The target is an EthD domain-containing protein from Sphingomonadaceae.

Target sequence: MMFKVMWLMKRKAGTSMQDLIDYYESTHSVLGAKLFKENNFRPVKYMRKYLHPMGDPMSEGENSRETEPEYDVAMEMWFHSREDFDRLVEFASSEAVADMIIADERRFLDRERRAVFILEEHETHFG

Starting nanobody, numbered sequentially along its chain: QVQLQESGGGLVQAGGSLRLSCAASGNTLGIFYMGWYRQAPGKERELVAGISSSGSTNYADSVKGRFTISRDNAKNTVYLQMNSLKPEDTAVYYCAVAELEGGGFRLRPSYWGQGTQVTVSS

Structure prediction before any mutation:
């Protein structure tokens, strides 16, 4: 069974969605992939899902108004087990590694507007 | 929300032993580290020992070889066995749990216990 984690993140103030995509894909995700490879971490998936708002005609009240989305990107990592994820967290949370990751995130993300989730999935199969 | 319940502090003579316990309850799914910190009067709170969910341990140099941290994942409980206690170990001991913050991989203590006094007399 896959173990899945999702981060919701907001781009840095004064930047566009394209600025976010450009930096995350060209720089930050490459840094992450290099860290995984060099330290023998092999997530099943490492995905960035950029969130483009879509109008909802069924929305009522405050939700029917044009508003700034709370988050711009959902990043997911998938692992074969919780233990694999815990090993990555233990490595990445060391002071030197965490400081490097955080410094890079500050270049393109608002670190005060984020959330992280372990995903519990329930699926309907269509035969 | 995580609640932490500490126990096991007290007064002990130098050379003696104490065992601290800390049980976590509530939404414990996101806990990646549990540990003990201590704060002596007039000093900053410092890490004593931590343990990851995989069992990896970390100790302050001043307690290595004397203190042992262990964890019961089924009970979400961490223990600190303190042997060969010295007067310098006198402090309020705090249980803490660390969660993964959104963005990056920083683990900082997110929830703290109320503290338990450990006093080591000479």
């Amino acid at each position: 069974m896959m173990f899945k984690v999702m981060w919701l993140m907001k781009r840095k103030a004064g930047t566009s969605m394209q600025d976010l995509i450009d930096y995350y894909e060209s720089t930050h995700s490459v840094l992450g992939a290099k860290l995984f490879k060099e330290n023998n971490f092999r997530p099943v998936k490492y995905m960035r899902k950029y969130l483009h708002p879509m109008g909802d005609p069924m929305s009522e009240g405050e939700n029917s108004r044009e508003t700034e989305p709370e988050y711009d990107v959902a990043m997911e990592m998938w692992f074969h087990s919780r233990e694999d994820f815990d090993r990555l967290v233990e490595f990445a949370s060391s002071e030197a590694v965490a400081d490097m990751i955080i410094a890079d995130e500050r270049r393109f993300l608002d670190r005060e507007r984020r959330a992280v989730f372990i995903l519990e999935e329930h699926e309907t199969h269509f035969g | 929300q995580v609640q932490l319940q500490e126990s096991g502090g007290g007064l002990v003579q130098a050379g003696g032993s104490l065992r601290l316990s800390c049980a976590a309850s509530g939404n414990t799914l996101g806990i990646f580290y549990m540990g003990w910190y201590r704060q002596a009067p007039g000093k900053e709170r410092e890490l004593v020992a931590g343990i990851s969910s995989s069992g990896s341990t970390n100790y302050a140099d001043s307690v290595k070889g004397r203190f042992t941290i262990s964890r019961d994942n089924a009970k979400n409980t961490v223990y600190l066995q303190m042997n060969s206690l010295k007067p310098e170990d006198t402090a309020v001991y705090y249980c803490a749990v660390a969660e993964l913050e959104g963005g990056g991989f920083r683990l900082r203590p997110s929830y703290w216990g109320q503290g338990t006094q450990v006093t080591v007399s000479s």

All structures and binding effects here are computed predictions, not measurements.

## Round 1: p.Gly103Leu

Binder Gly103, in CDR3, hydrogen-bonds through its backbone to target Arg111. Substituting leucine leaves predicted affinity about level, so glycine stays. The leucine meets target Met9, Glu105, Leu109 and Arg114, but the Arg111 bond disappears, as does one from binder Gly102 to target Arg114. New packing may simply offset lost backbone bonds.

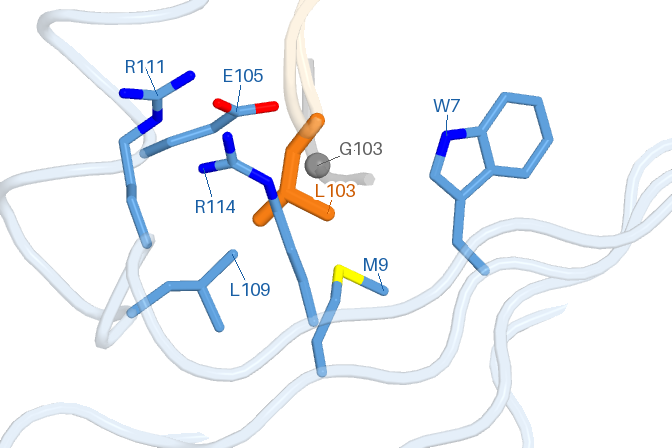
Substitution p.Gly103Leu, with the old residue gray, the new orange, and target residues including Met9, Glu105, Leu109, Arg111 and Arg114 blue. Here and below, any dashes link polar atoms that lie close in one sampled model; the text follows the consensus of the predictions, so the two can differ.

## Round 2: p.Ser54Thr

In CDR2, binder Ser54 hydrogen-bonds to target Glu90. Given threonine here, the model expects improved binding, and the substitution is carried forward. Threonine preserves the bond and also rests against target Asp86 and Arg87, probably because its extra methyl group reaches the helix surface.

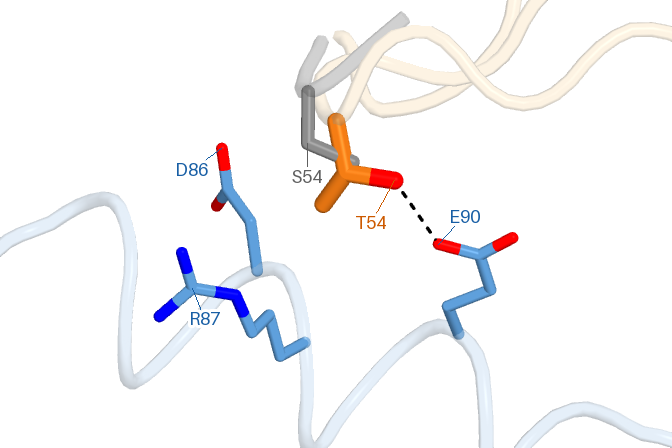
Substitution p.Ser54Thr beside target Asp86, Arg87 and Glu90.

## Round 3: p.Ser56Asn

Binder Ser56, also in CDR2, is another hydrogen-bond partner of target Glu90. The asparagine variant is predicted to bind on par with the best design so far and is not adopted. The amide keeps the bond and adds packing against Glu90, apparently to little benefit.

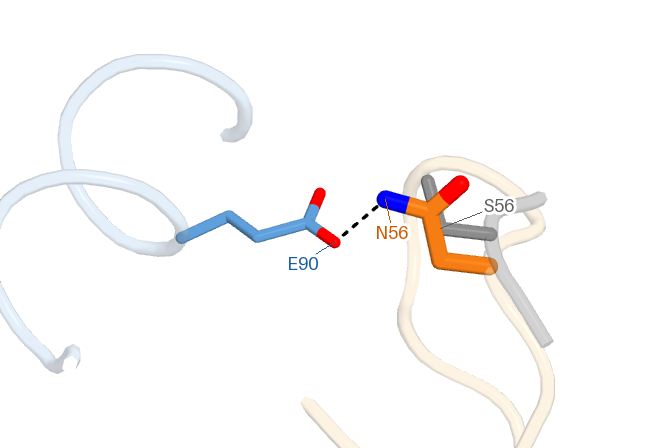
Substitution p.Ser56Asn beside target Glu90.

## Round 4: p.Leu107Thr

Binder Leu107, in CDR3, lies against target Val89 and Ser93. In the threonine variant, modelled recognition is poorer, so leucine stays. Threonine only grazes Val89, and binder Arg106 loses contact with target Ile102. The shorter, more polar side chain probably covers the helix less well, despite new contacts from binder Ile31 and Leu100.

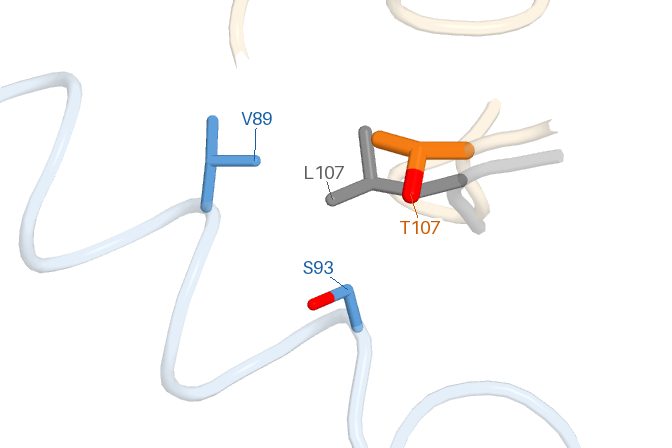
Substitution p.Leu107Thr with target Val89 and Ser93.

## Round 5: p.Ser53Glu

Binder Ser53, in CDR2, touches and hydrogen-bonds to target Asp86. Glutamate brings a loss of predicted affinity and is discarded. It still touches Asp86, but trades the hydrogen bond for neighbouring negative charges. Their repulsion plausibly outweighs a new backbone bond between binder Ile31 and target Arg82.

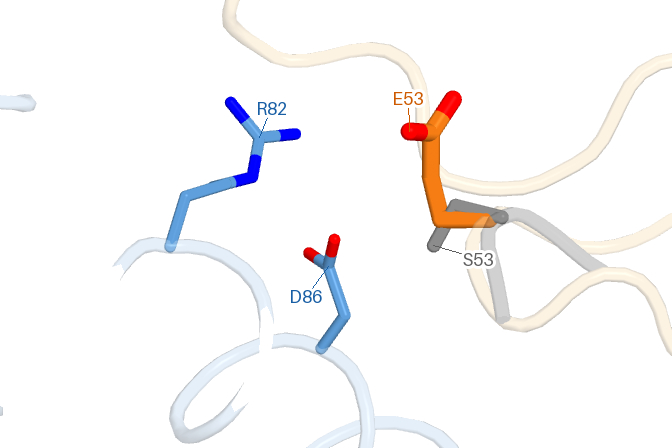
Substitution p.Ser53Glu with target Arg82 and Asp86.

## Round 6: p.Gly102Trp

Binder Gly102, in CDR3, makes a backbone hydrogen bond to target Arg114. Given tryptophan, the model expects diminished binding, and glycine remains. The bond survives, the indole leans on Arg114, and binder Phe105 gains a backbone bond to target Ser93. These contacts do not explain the loss, though the bulk may strain the loop.

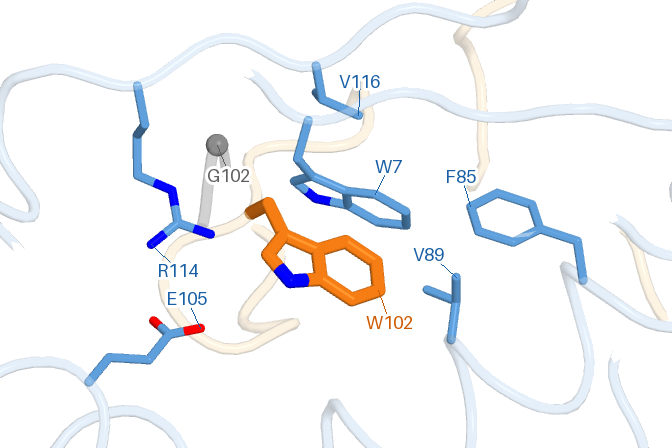
Substitution p.Gly102Trp among target Trp7, Phe85, Val89, Glu105, Arg114 and Val116.

## Round 7: p.Gly102Asn

The same binder glycine, with its backbone bond to target Arg114, now becomes asparagine. This variant is predicted to bind more strongly than the best design so far, and the substitution joins p.Ser54Thr. The bond persists with no added contact to explain the gain. A modest polar side chain may suit the charged surface nearby.

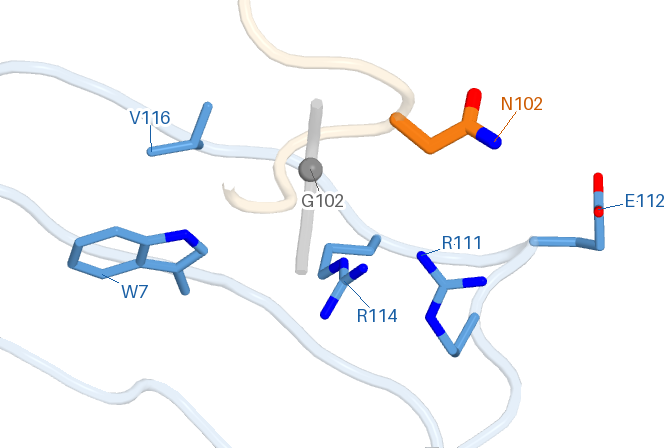
Substitution p.Gly102Asn near target Arg111, Glu112 and Arg114.

## Round 8: p.Phe32Ser

Binder Phe32, in CDR1, nestles against Arg82, Phe85, Asp86 and Val89 on a target helix. In the serine variant, predicted recognition is far poorer, so phenylalanine stays. The model cannot place this binder reliably, leaving its contacts unknown. Serine is presumably too small and polar to replace the ring.

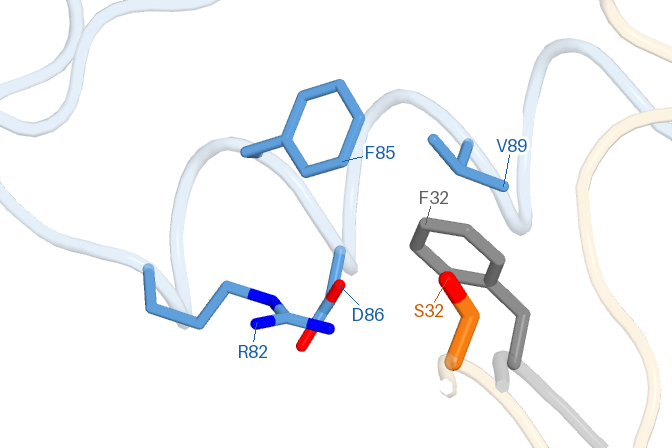
Substitution p.Phe32Ser with target Arg82, Phe85, Asp86 and Val89.

## Round 9: p.Ser53His

Histidine replaces binder Ser53, the hydrogen-bond partner of target Asp86. Predicted affinity falls steeply, and serine is retained. Histidine still bonds to Asp86, but binder Thr54 loses target Arg87 and binder Leu29 loses target Ile118, while other contacts form. Together with the glutamate result, this suggests that the site has room only for a small residue.

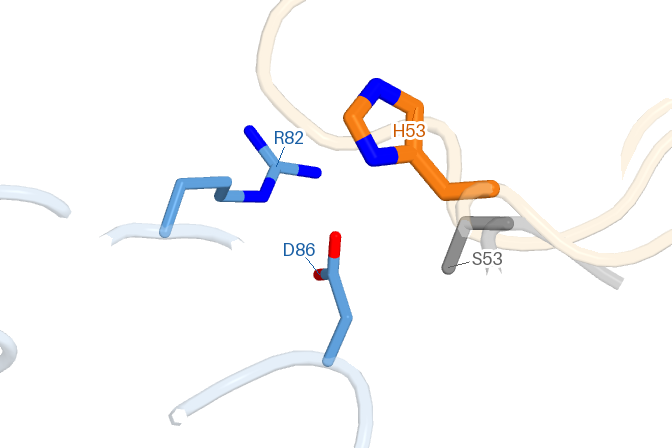
Substitution p.Ser53His with target Arg82 and Asp86.

## Round 10: p.Phe32Trp

Binder Phe32, seated against target Arg82, Phe85, Asp86 and Val89, becomes tryptophan. The model expects greatly diminished binding, and the substitution is dropped. No dependable bound arrangement emerges. Since serine also fares badly, the site seems to require phenylalanine's particular size and shape.

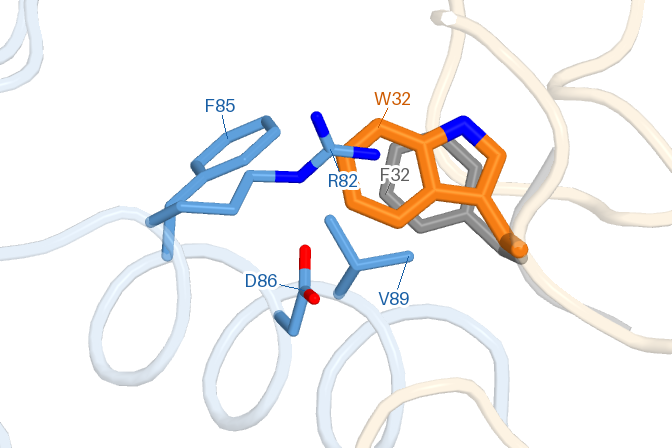
Substitution p.Phe32Trp with target Arg82, Phe85, Asp86 and Val89.

## Round 11: p.Asn102Arg

Binder Asn102 holds target Arg114 through a backbone hydrogen bond. The arginine variant is predicted to bind far more weakly than the best design so far, so asparagine stays. Arginine bonds to the backbone of Arg114, while binder Leu107 gains target Val89 and binder Leu29 loses target Ile118. As with tryptophan, size may be the problem, here perhaps compounded by positive charge near the target's arginines.

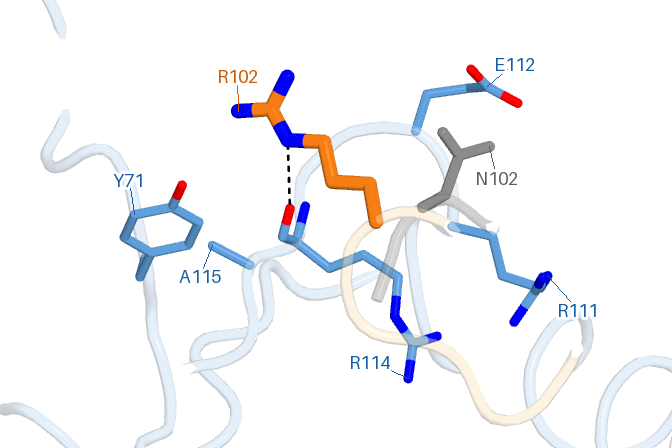
Substitution p.Asn102Arg near target Arg111, Glu112 and Arg114.

## Round 12: p.Arg106Pro

Binder Arg106, in CDR3, forms a salt bridge with target Asp99 and lies along target Ile102. In the proline variant, modelled recognition is much poorer, and arginine is kept. The complex is too uncertain for contacts to be assigned. Proline cannot supply the charge, and its ring may distort the loop.

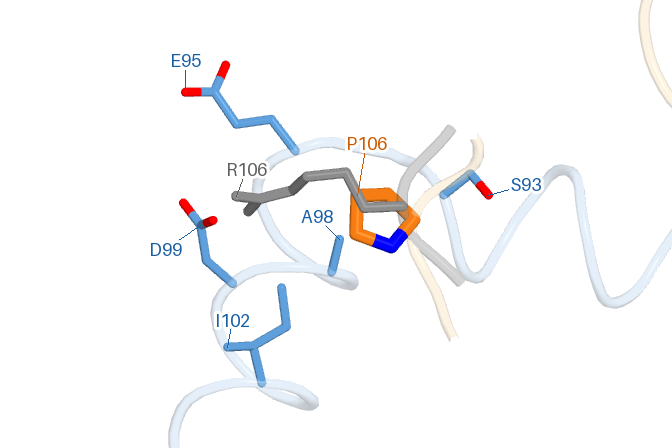
Substitution p.Arg106Pro near target Ala98, Asp99 and Ile102.

## Round 13: p.Leu107Phe

In the best design so far, binder Leu107 rests on target Ser93. Phenylalanine lowers predicted affinity and is set aside. The ring keeps that contact, and binder Ser52 and Phe105 gain others, but binder Leu29 and Phe32 lose packing against target Ile118 and Arg82, respectively. The larger group may shift the binder at CDR1's expense.

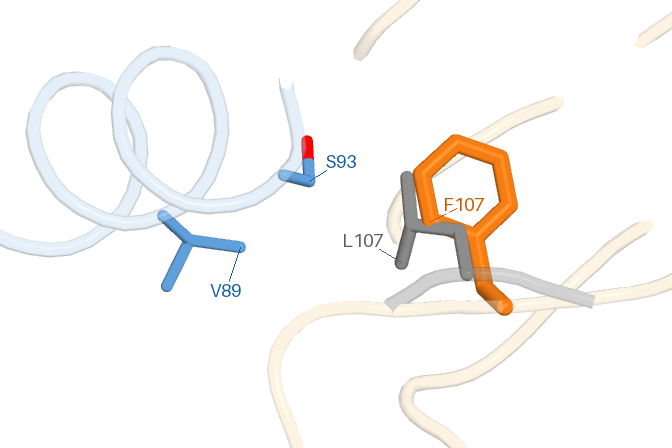
Substitution p.Leu107Phe with target Val89 and Ser93.

## Round 14: p.Leu29Phe

Binder Leu29, in CDR1, touches target Ile118 and makes a backbone hydrogen bond to target Arg82. Given phenylalanine, the model expects diminished binding, so leucine remains. Both interactions persist, leaving the loss unexplained, although a flat ring may fit less snugly.

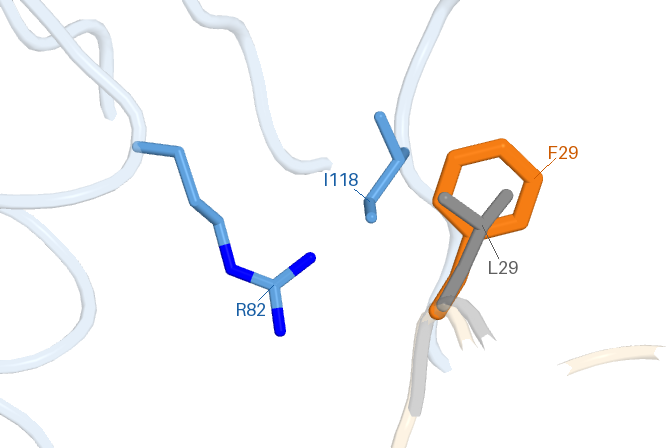
Substitution p.Leu29Phe with target Arg82 and Ile118.

## Round 15: p.Ser52Phe

Binder Ser52, in CDR2, makes only glancing contact with target Glu90. The phenylalanine variant is predicted to bind more strongly than the best design so far and takes its place. The ring lies against Glu90, while binder Leu100 and Phe105 gain contacts with target Val89 and Leu88, respectively. It likely fills spare space and helps CDR3 settle onto the helix.

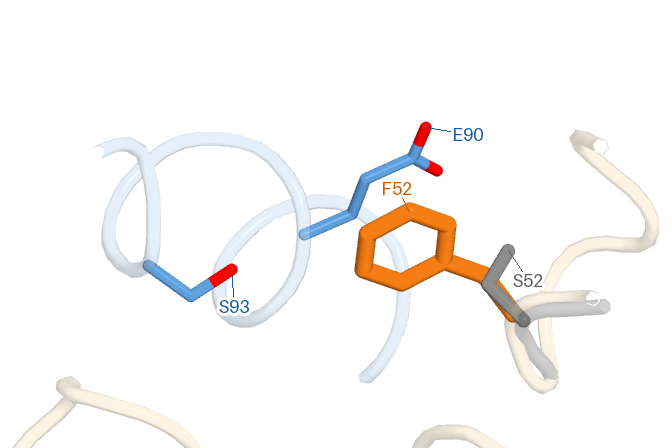
Substitution p.Ser52Phe beside target Glu90 and Ser93.

## Round 16: p.Arg106Tyr

Tyrosine replaces binder Arg106, which pairs with target Asp99 and touches target Ile102. Predicted recognition is poorer in this variant, so arginine stays. Tyrosine contacts target Ala98 and Ile102 but, like proline, cannot form the salt bridge. Packing alone apparently does not replace the charge pair.

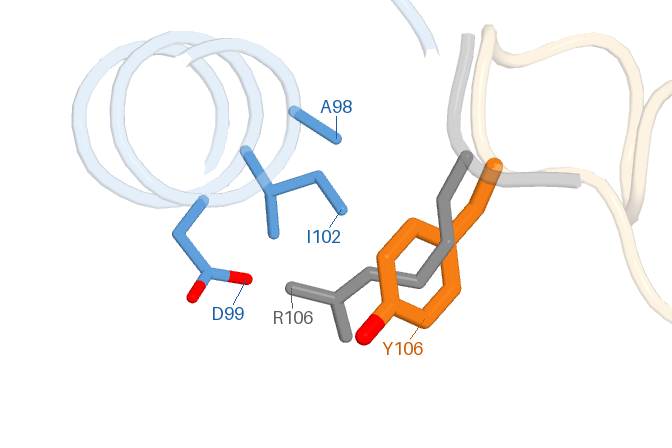
Substitution p.Arg106Tyr with target Ala98, Asp99 and Ile102.

## Round 17: p.Phe105Ile

Binder Phe105, in CDR3, sits among target Trp7, Leu88, Val89 and Ala92. Isoleucine gives a loss of predicted affinity and is not kept. It retains Ala92 and reaches target Ile101 but gives up the rest, suggesting that a ring spans this hydrophobic patch better.

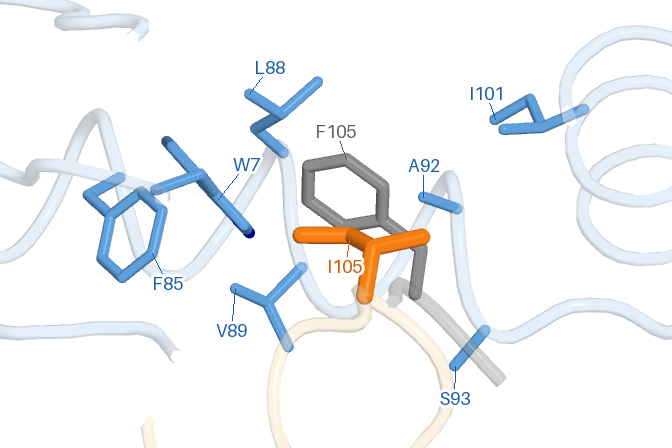
Substitution p.Phe105Ile among target Trp7, Leu88, Val89, Ala92 and Ile101.

## The final design and what the target favors

The best design overall carries p.Ser52Phe, p.Ser54Thr and p.Gly102Asn. It is predicted to bind far better than the starting nanobody, with a confidently modelled interface.

Final sequence: QVQLQESGGGLVQAGGSLRLSCAASGNTLGIFYMGWYRQAPGKERELVAGIFSTGSTNYADSVKGRFTISRDNAKNTVYLQMNSLKPEDTAVYYCAVAELENGGFRLRPSYWGQGTQVTVSS

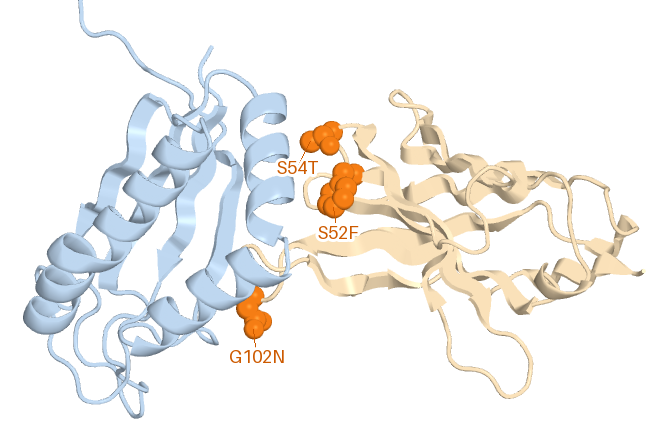
The final complex, with the target pale blue, the binder pale orange and the side chains that differ from the start as orange spheres.

The predictions favor a binder that covers the target's helical face from Arg82 to Ser93 with closely fitted hydrophobic groups: phenylalanine at binder positions 32, 52 and 105, and leucine at 107. Binder Leu29 extends the packing to target Ile118. Small hydroxyl-bearing residues at binder positions 53 and 54 suit target Asp86 and Glu90, while position 56 accepts serine or asparagine.

In CDR3, the model prefers arginine at 106, opposite target Asp99, and asparagine at 102. In the final complex that asparagine also hydrogen-bonds to target Glu112, a possible reason for its advantage.

The predictions argue against large residues at binder positions 53 and 102, negative charge beside target Asp86, and giving up the salt bridge. They also disfavor resizing binder Leu29, Phe32, Phe105 or Leu107, where shape appears to matter as much as hydrophobicity.